Biochemist: What is the starting design, and how does it sit?

Structural biologist: It is a nanobody against the transcription factor Pcc1 from Stramenopiles, possibly just one domain of that protein. All structures and binding changes here are computed predictions, not observations.

Target: MSATHPYECDISLAFPEAVDAAYALETLRVDAELQPDKITRTLAVEGTNLVVHFEATEIRLLRAAVSSFYDMGLLVARTLLEFKE

Starting nanobody: QVQLVESGGGVVQAGGSLRLSCAASGSISSNAIMAWYRQAPGNVRRLVAAISNRNGKTNYEDSVRGRFTISRDNAENTVSLQMNSLKPEDTAIYYCNVMIINYEEGTVESSWGQGTQVTVSS

Numbering is sequential along each chain, with no antibody scheme. The binder lies across two helical stretches of the target. On one, CDR3 residues M99, Y103 and V108 cover target V19, A22, Y23, E26 and T27. On the other, CDR2 gathers around target F83, while framework L47 meets target M72 and L75, and framework D62 forms a salt bridge with target R78.

Biochemist: What does I33A do to the binder's affinity?

Structural biologist: Nothing discernible is predicted. In CDR1, isoleucine touches target Y23 and F83, whereas the smaller alanine reaches only F83. Binder N55 gains a hydrogen bond to the F83 backbone, which may help offset the loss.

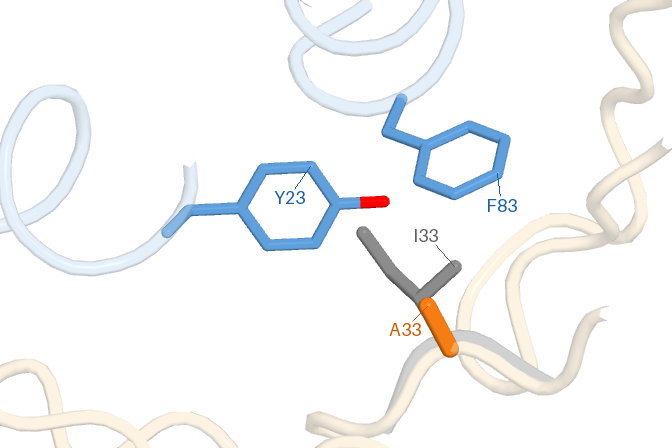
I33A beside target Y23 and F83, with the old side chain gray, the new one orange and target residues blue. Only one of the repeated predictions is pictured each time, with dashes for its possible hydrogen bonds; the description keeps to bonds found in a majority of the models.

Biochemist: Does S52M reduce binding?

Structural biologist: No, predicted binding holds. This CDR2 serine rests against target F83, and methionine adds E82. Binder A50 and K57 lose their hold on F83, though, so contacts seem merely redistributed.

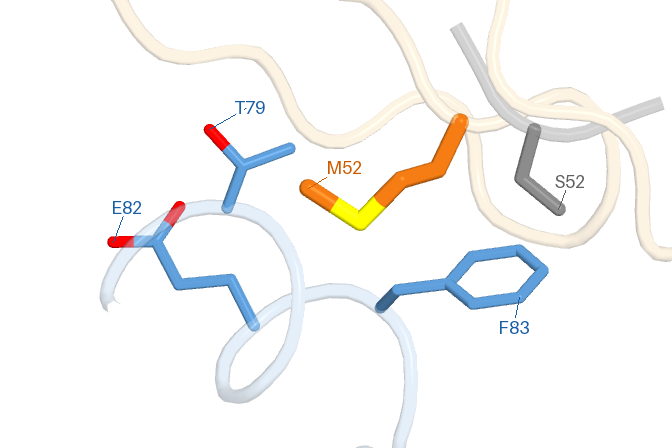
S52M with target T79, E82 and F83.

Biochemist: How would you characterise S110D?

Structural biologist: Unfavourable: predicted binding suffers. The CDR3 serine grazes target E26, and the variant has no reliable placement. Repulsion between two carboxylates is a plausible cause.

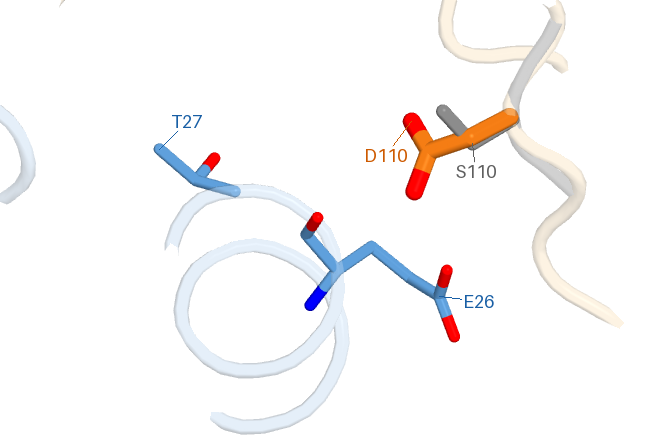
S110D, overlaid on the earlier design's pose, with target E26 and T27.

Biochemist: Where does the variant with I33V, N102V and V108I stand against the running best?

Structural biologist: Behind it, as predicted binding goes. Beforehand, I33 touches target Y23 and F83, CDR3's N102 skims V19, and V108 sits against A22, Y23 and E26. The new arrangement is uncertain, and no single edit can be blamed.

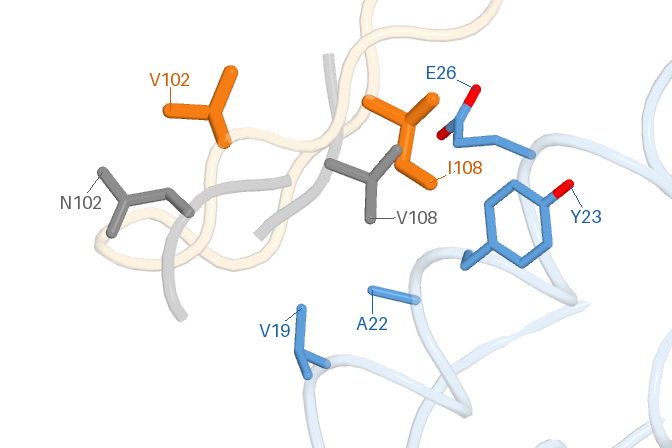
V108I and N102V with target V19, A22, Y23 and E26.

Biochemist: Do N102I, G106V and T107V together make a weaker binder?

Structural biologist: No, predicted binding is about unchanged. All three original CDR3 residues brush target V19. The new V106 settles against target A18 and V19, but I102 and V107 make no lasting contact, so the added hydrophobic surface seems largely unused.

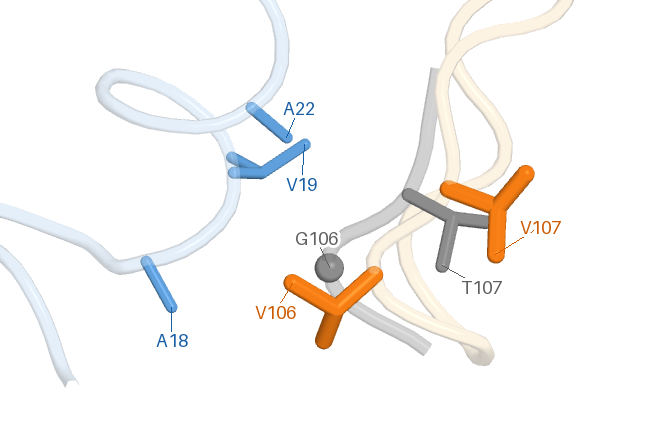
G106V and T107V with target A18, V19 and A22.

Biochemist: Does N102I alone make a better or a worse binder?

Structural biologist: Neither; it is predicted to stay comparable. Isoleucine only skims target V19, as asparagine does, suggesting a peripheral position.

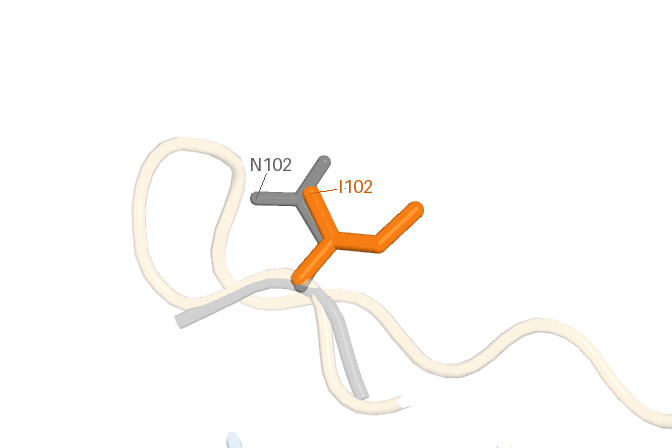
N102I, with no target residue near enough to draw.

Biochemist: How does G106W affect affinity?

Structural biologist: Predicted affinity falls sharply. Glycine lies just against target V19 and A22, and with tryptophan no dependable complex emerges. Since valine was tolerated in the earlier combination, the likely problem is the bulk of the indole ring.

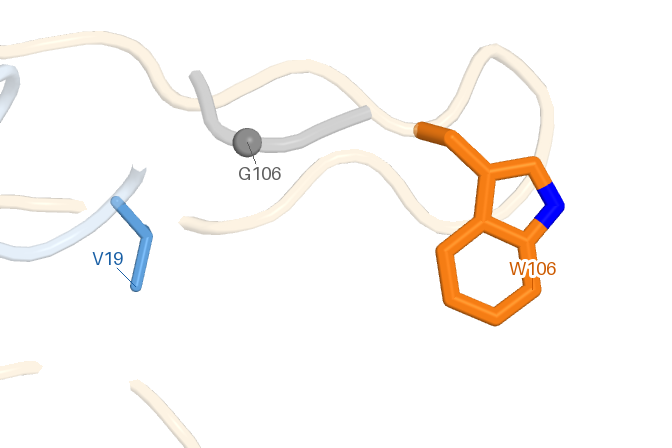
G106W, overlaid on the earlier design's pose, with target V19.

Biochemist: Does S52N reduce binding?

Structural biologist: No, it holds in the model. Asparagine keeps serine's contact with target F83 and adds a hydrogen bond to its backbone. Binder E61 loses target L75, and there is no clear net gain.

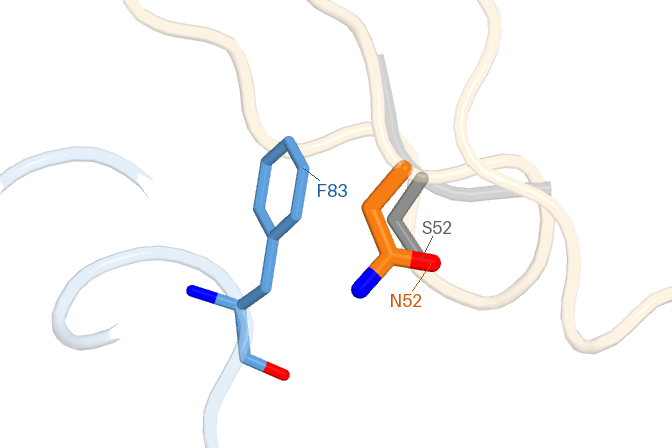
S52N with target F83.

Biochemist: How would you characterise T107K?

Structural biologist: Neutral: predicted binding is essentially unaltered. Both threonine and lysine merely graze target V19, so the charge probably stays in solvent.

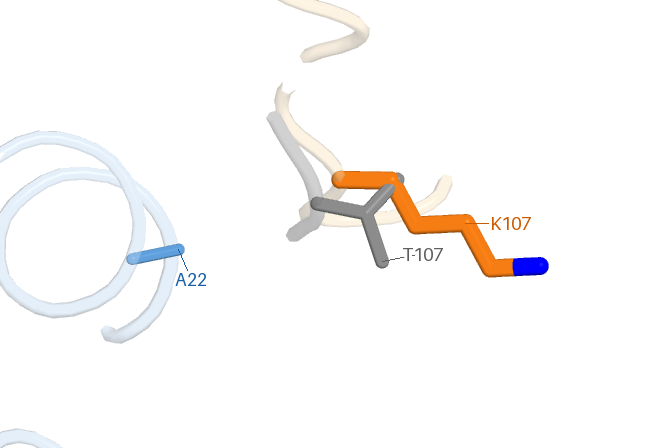
T107K with target A22.

Biochemist: Where does I33Y stand against the running best?

Structural biologist: Predicted to be ahead, and it becomes the running best. Tyrosine touches the same target residues as isoleucine, Y23 and F83, but its ring may fit these aromatic neighbours better. Framework Y37 also trades target M72 for V30.

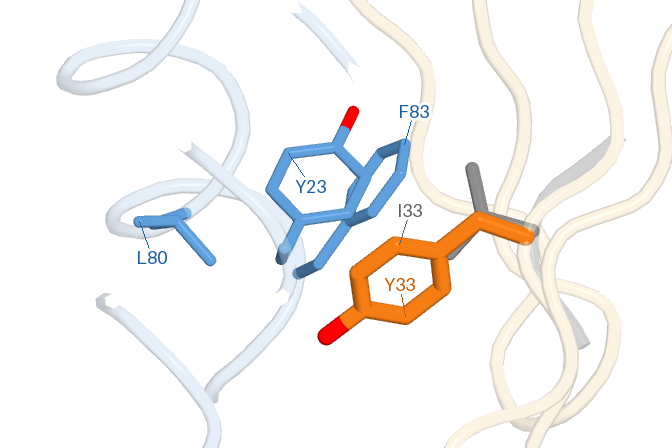
I33Y with target Y23, L80 and F83.

Biochemist: Do S52A, Y103H and S110R weaken that binder?

Structural biologist: Yes, it is predicted to be much weaker. The original residues touch target F83, V19 and, faintly, E26, respectively. Arginine might seem a natural partner for E26, but the variant cannot be placed with confidence, and the three effects are inseparable.

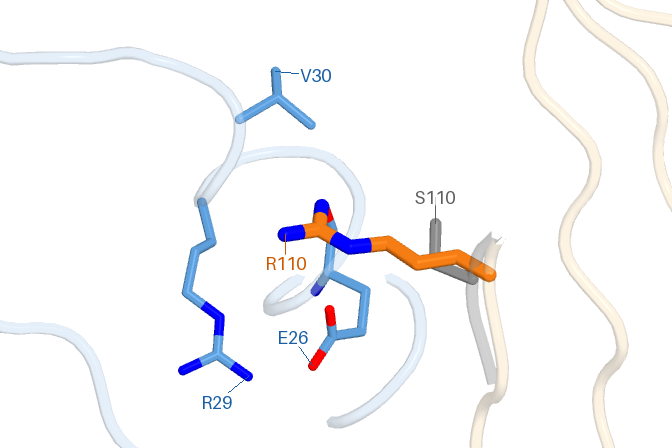
S110R with target E26, R29 and V30.

Biochemist: Is the binder better or worse with T107V alone?

Structural biologist: Worse, by prediction. Threonine's light contact with target V19 and A22 disappears, which hardly explains the drop. This edge of the loop may prefer a polar residue, although valine was tolerated alongside other edits before I33Y.

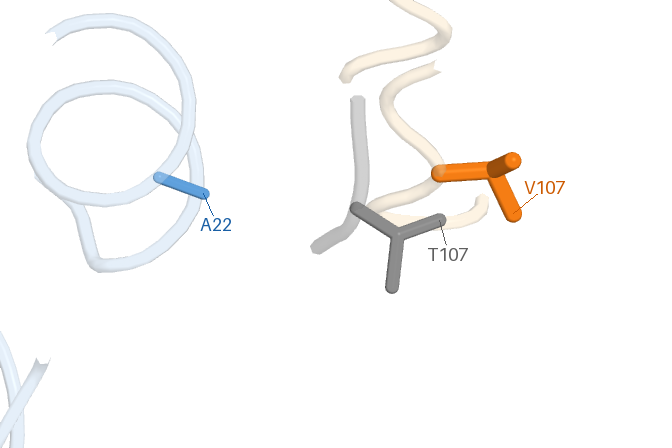
T107V with target A22.

Biochemist: What does S52V do to affinity?

Structural biologist: Predicted affinity decreases. Valine keeps target F83 and adds E82, while binder A50 loses F83 and binder N59 loses a hydrogen bond to the target L75 backbone. Other contacts form, so the cause is unclear. Branching near the backbone may fit less well than methionine or asparagine did in the starting design.

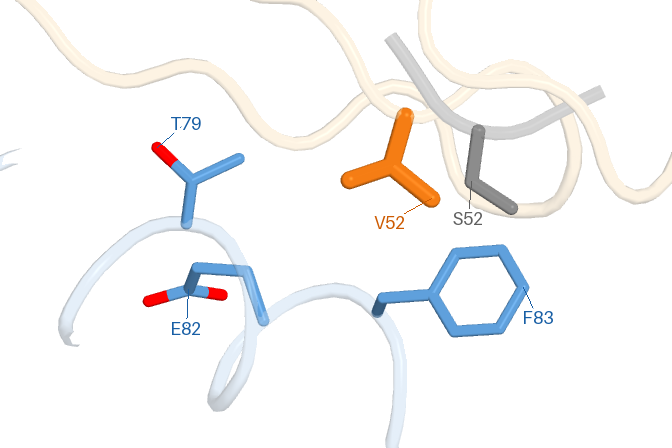
S52V with target T79, E82 and F83.

Biochemist: Do I51V, K57T and V108I together reduce binding?

Structural biologist: Yes, greatly, in the prediction. In CDR2, I51 grazes target F83, while K57 lies along E82 and F83 and pairs with E85. Threonine cannot make that salt bridge, and isoleucine might crowd V108's site on target A22, Y23 and E26. With no trustworthy structure, both remain guesses.

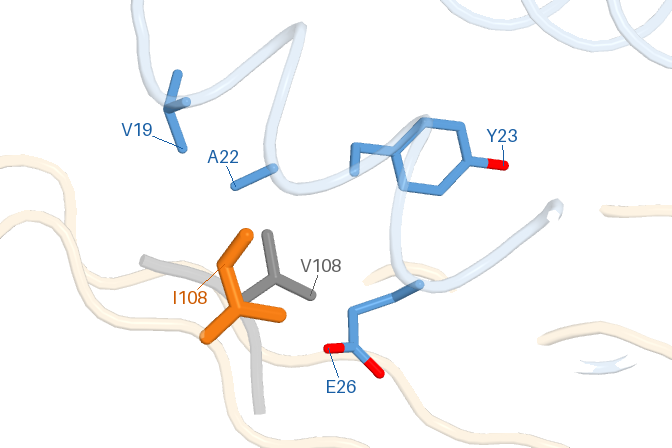
V108I, overlaid on the earlier design's pose, with target V19, A22, Y23 and E26.

Biochemist: How would you characterise I101Y?

Structural biologist: Favourable: predicted binding improves, and the edit joins I33Y in the running best. In CDR3, isoleucine touches only target V19. Tyrosine spans V19, A22 and Y23, and its backbone hydrogen-bonds to Y23. That broader coverage plausibly outweighs binder Y103 losing V19.

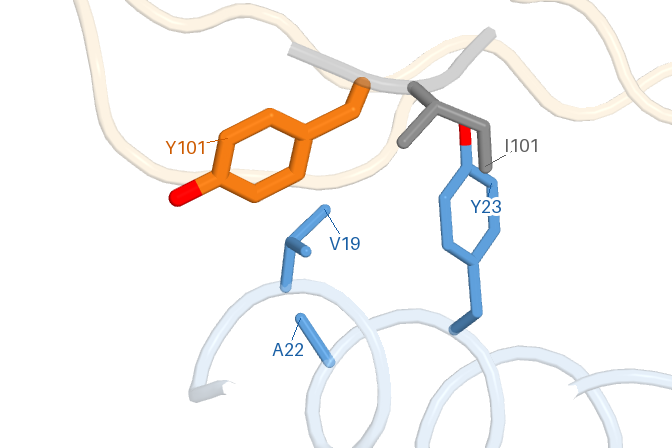
I101Y with target V19, A22 and Y23.

Biochemist: Where does the variant with S29P, S52N and Y101L stand?

Structural biologist: Ahead in predicted binding, so all three edits carry forward. Position 29 in CDR1 has no persistent target contact before or after, though proline could stiffen the loop. N52 adds its hydrogen bond to the target F83 backbone. Leucine keeps only target V19 and gives up the bond to Y23, while binder Y103 regains V19. The contacts do not clearly explain the gain, and no one edit can take the credit.

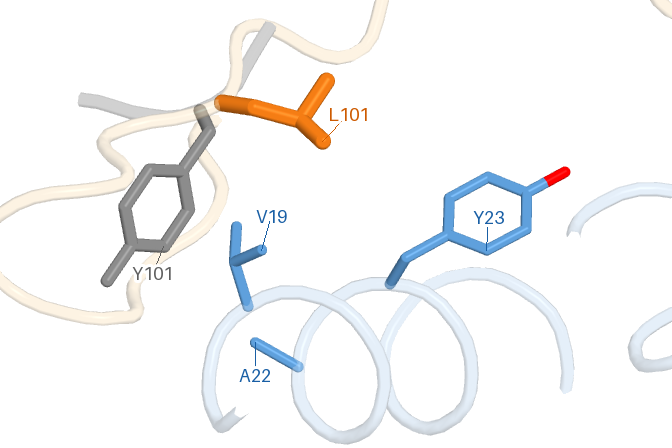
Y101L with target V19, A22 and Y23.

Biochemist: Do Y103V, T107S and V108D make a weaker binder?

Structural biologist: Yes, far weaker by prediction, with no credible docking. Y103 originally touches target V19, and T107 brushes V19 and A22. Aspartate replaces a valine nestled against target A22, Y23 and E26, where a negative charge looks costly, but that edit is not isolated.

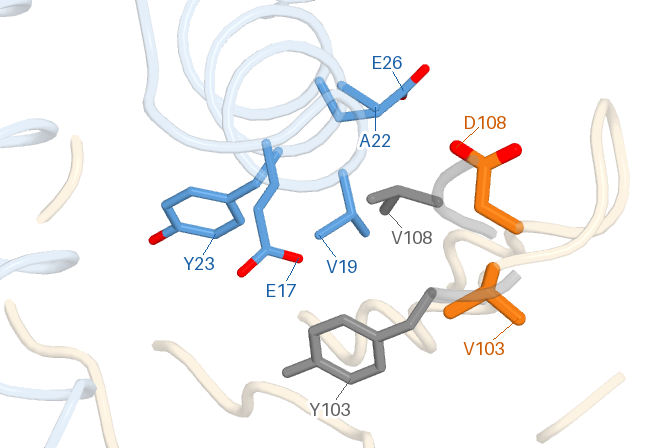
V108D and Y103V, overlaid on the earlier design's pose, with target E17, V19, A22, Y23 and E26.

Biochemist: Does M34L make a better or a worse binder?

Structural biologist: Neither; predicted binding stays comparable. Neither side chain at this CDR1 position engages the target steadily. Binder Y37 gains a hydrogen bond to target T27, without evident benefit.

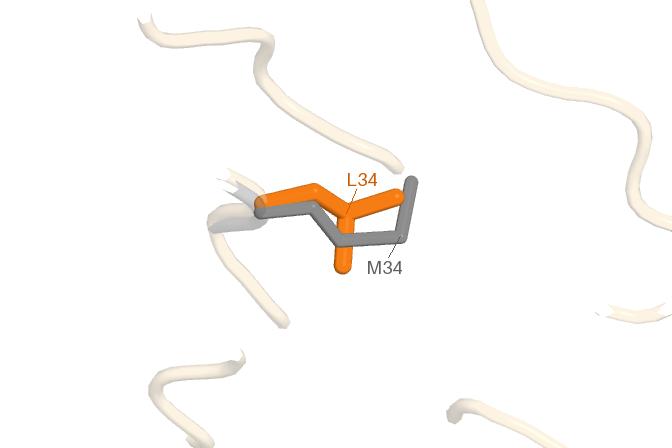
M34L, with no target residue near enough to draw.

Biochemist: How does Y103V alone affect affinity?

Structural biologist: Predicted affinity decreases. Tyrosine rests on target V19, whereas valine only skims E17 and V19, probably because it is too short. The drop is smaller than with T107S and V108D included, suggesting that one or both add harm.

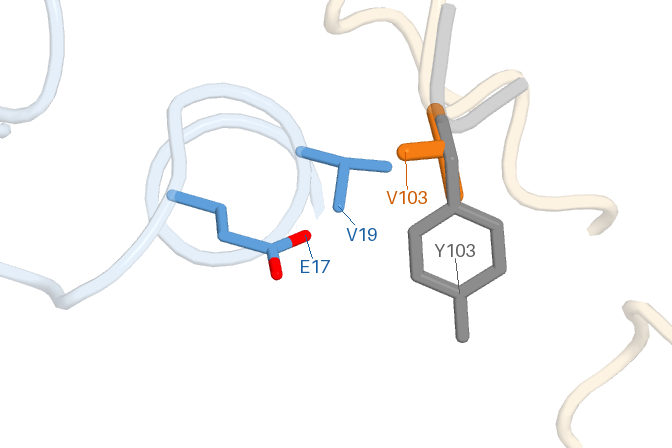
Y103V with target E17 and V19.

Biochemist: Which design is best overall?

Structural biologist: The one carrying S29P, I33Y, S52N and I101L relative to the start. Its predicted binding is far better, and its interface is modelled with confidence.

Final nanobody: QVQLVESGGGVVQAGGSLRLSCAASGSIPSNAYMAWYRQAPGNVRRLVAAINNRNGKTNYEDSVRGRFTISRDNAENTVSLQMNSLKPEDTAIYYCNVMILNYEEGTVESSWGQGTQVTVSS

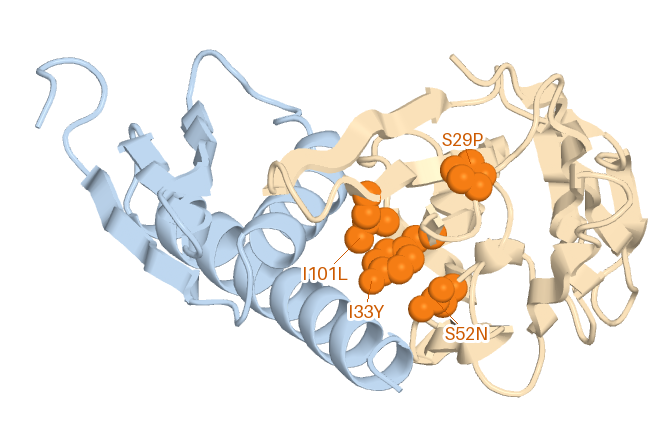
The final complex, with the target pale blue, the binder pale orange and side chains that differ from the start as orange spheres.

Biochemist: What does this target want from a binder?

Structural biologist: The predictions favour an aromatic residue at binder position 33, against target Y23 and F83. Around F83, the best design uses binder N52 and N55 for hydrogen bonds to the target backbone, though N52 alone brought no clear gain.

Along target V19 to E26, they favour hydrophobic coverage from CDR3: tyrosine at 103, and tyrosine or, in the final combination, leucine at 101, alongside M99 and V108. Binder L47 against target L75, W112 against V30 and D62 paired with R78 persist, but were never varied.

They disfavour tryptophan at binder position 106, aspartate at 110 near target E26, and single valine replacements at 52, 103 and 107. Every variant changing V108 also fared worse, always with other edits present, so the cautious choice is to keep that small hydrophobic side chain.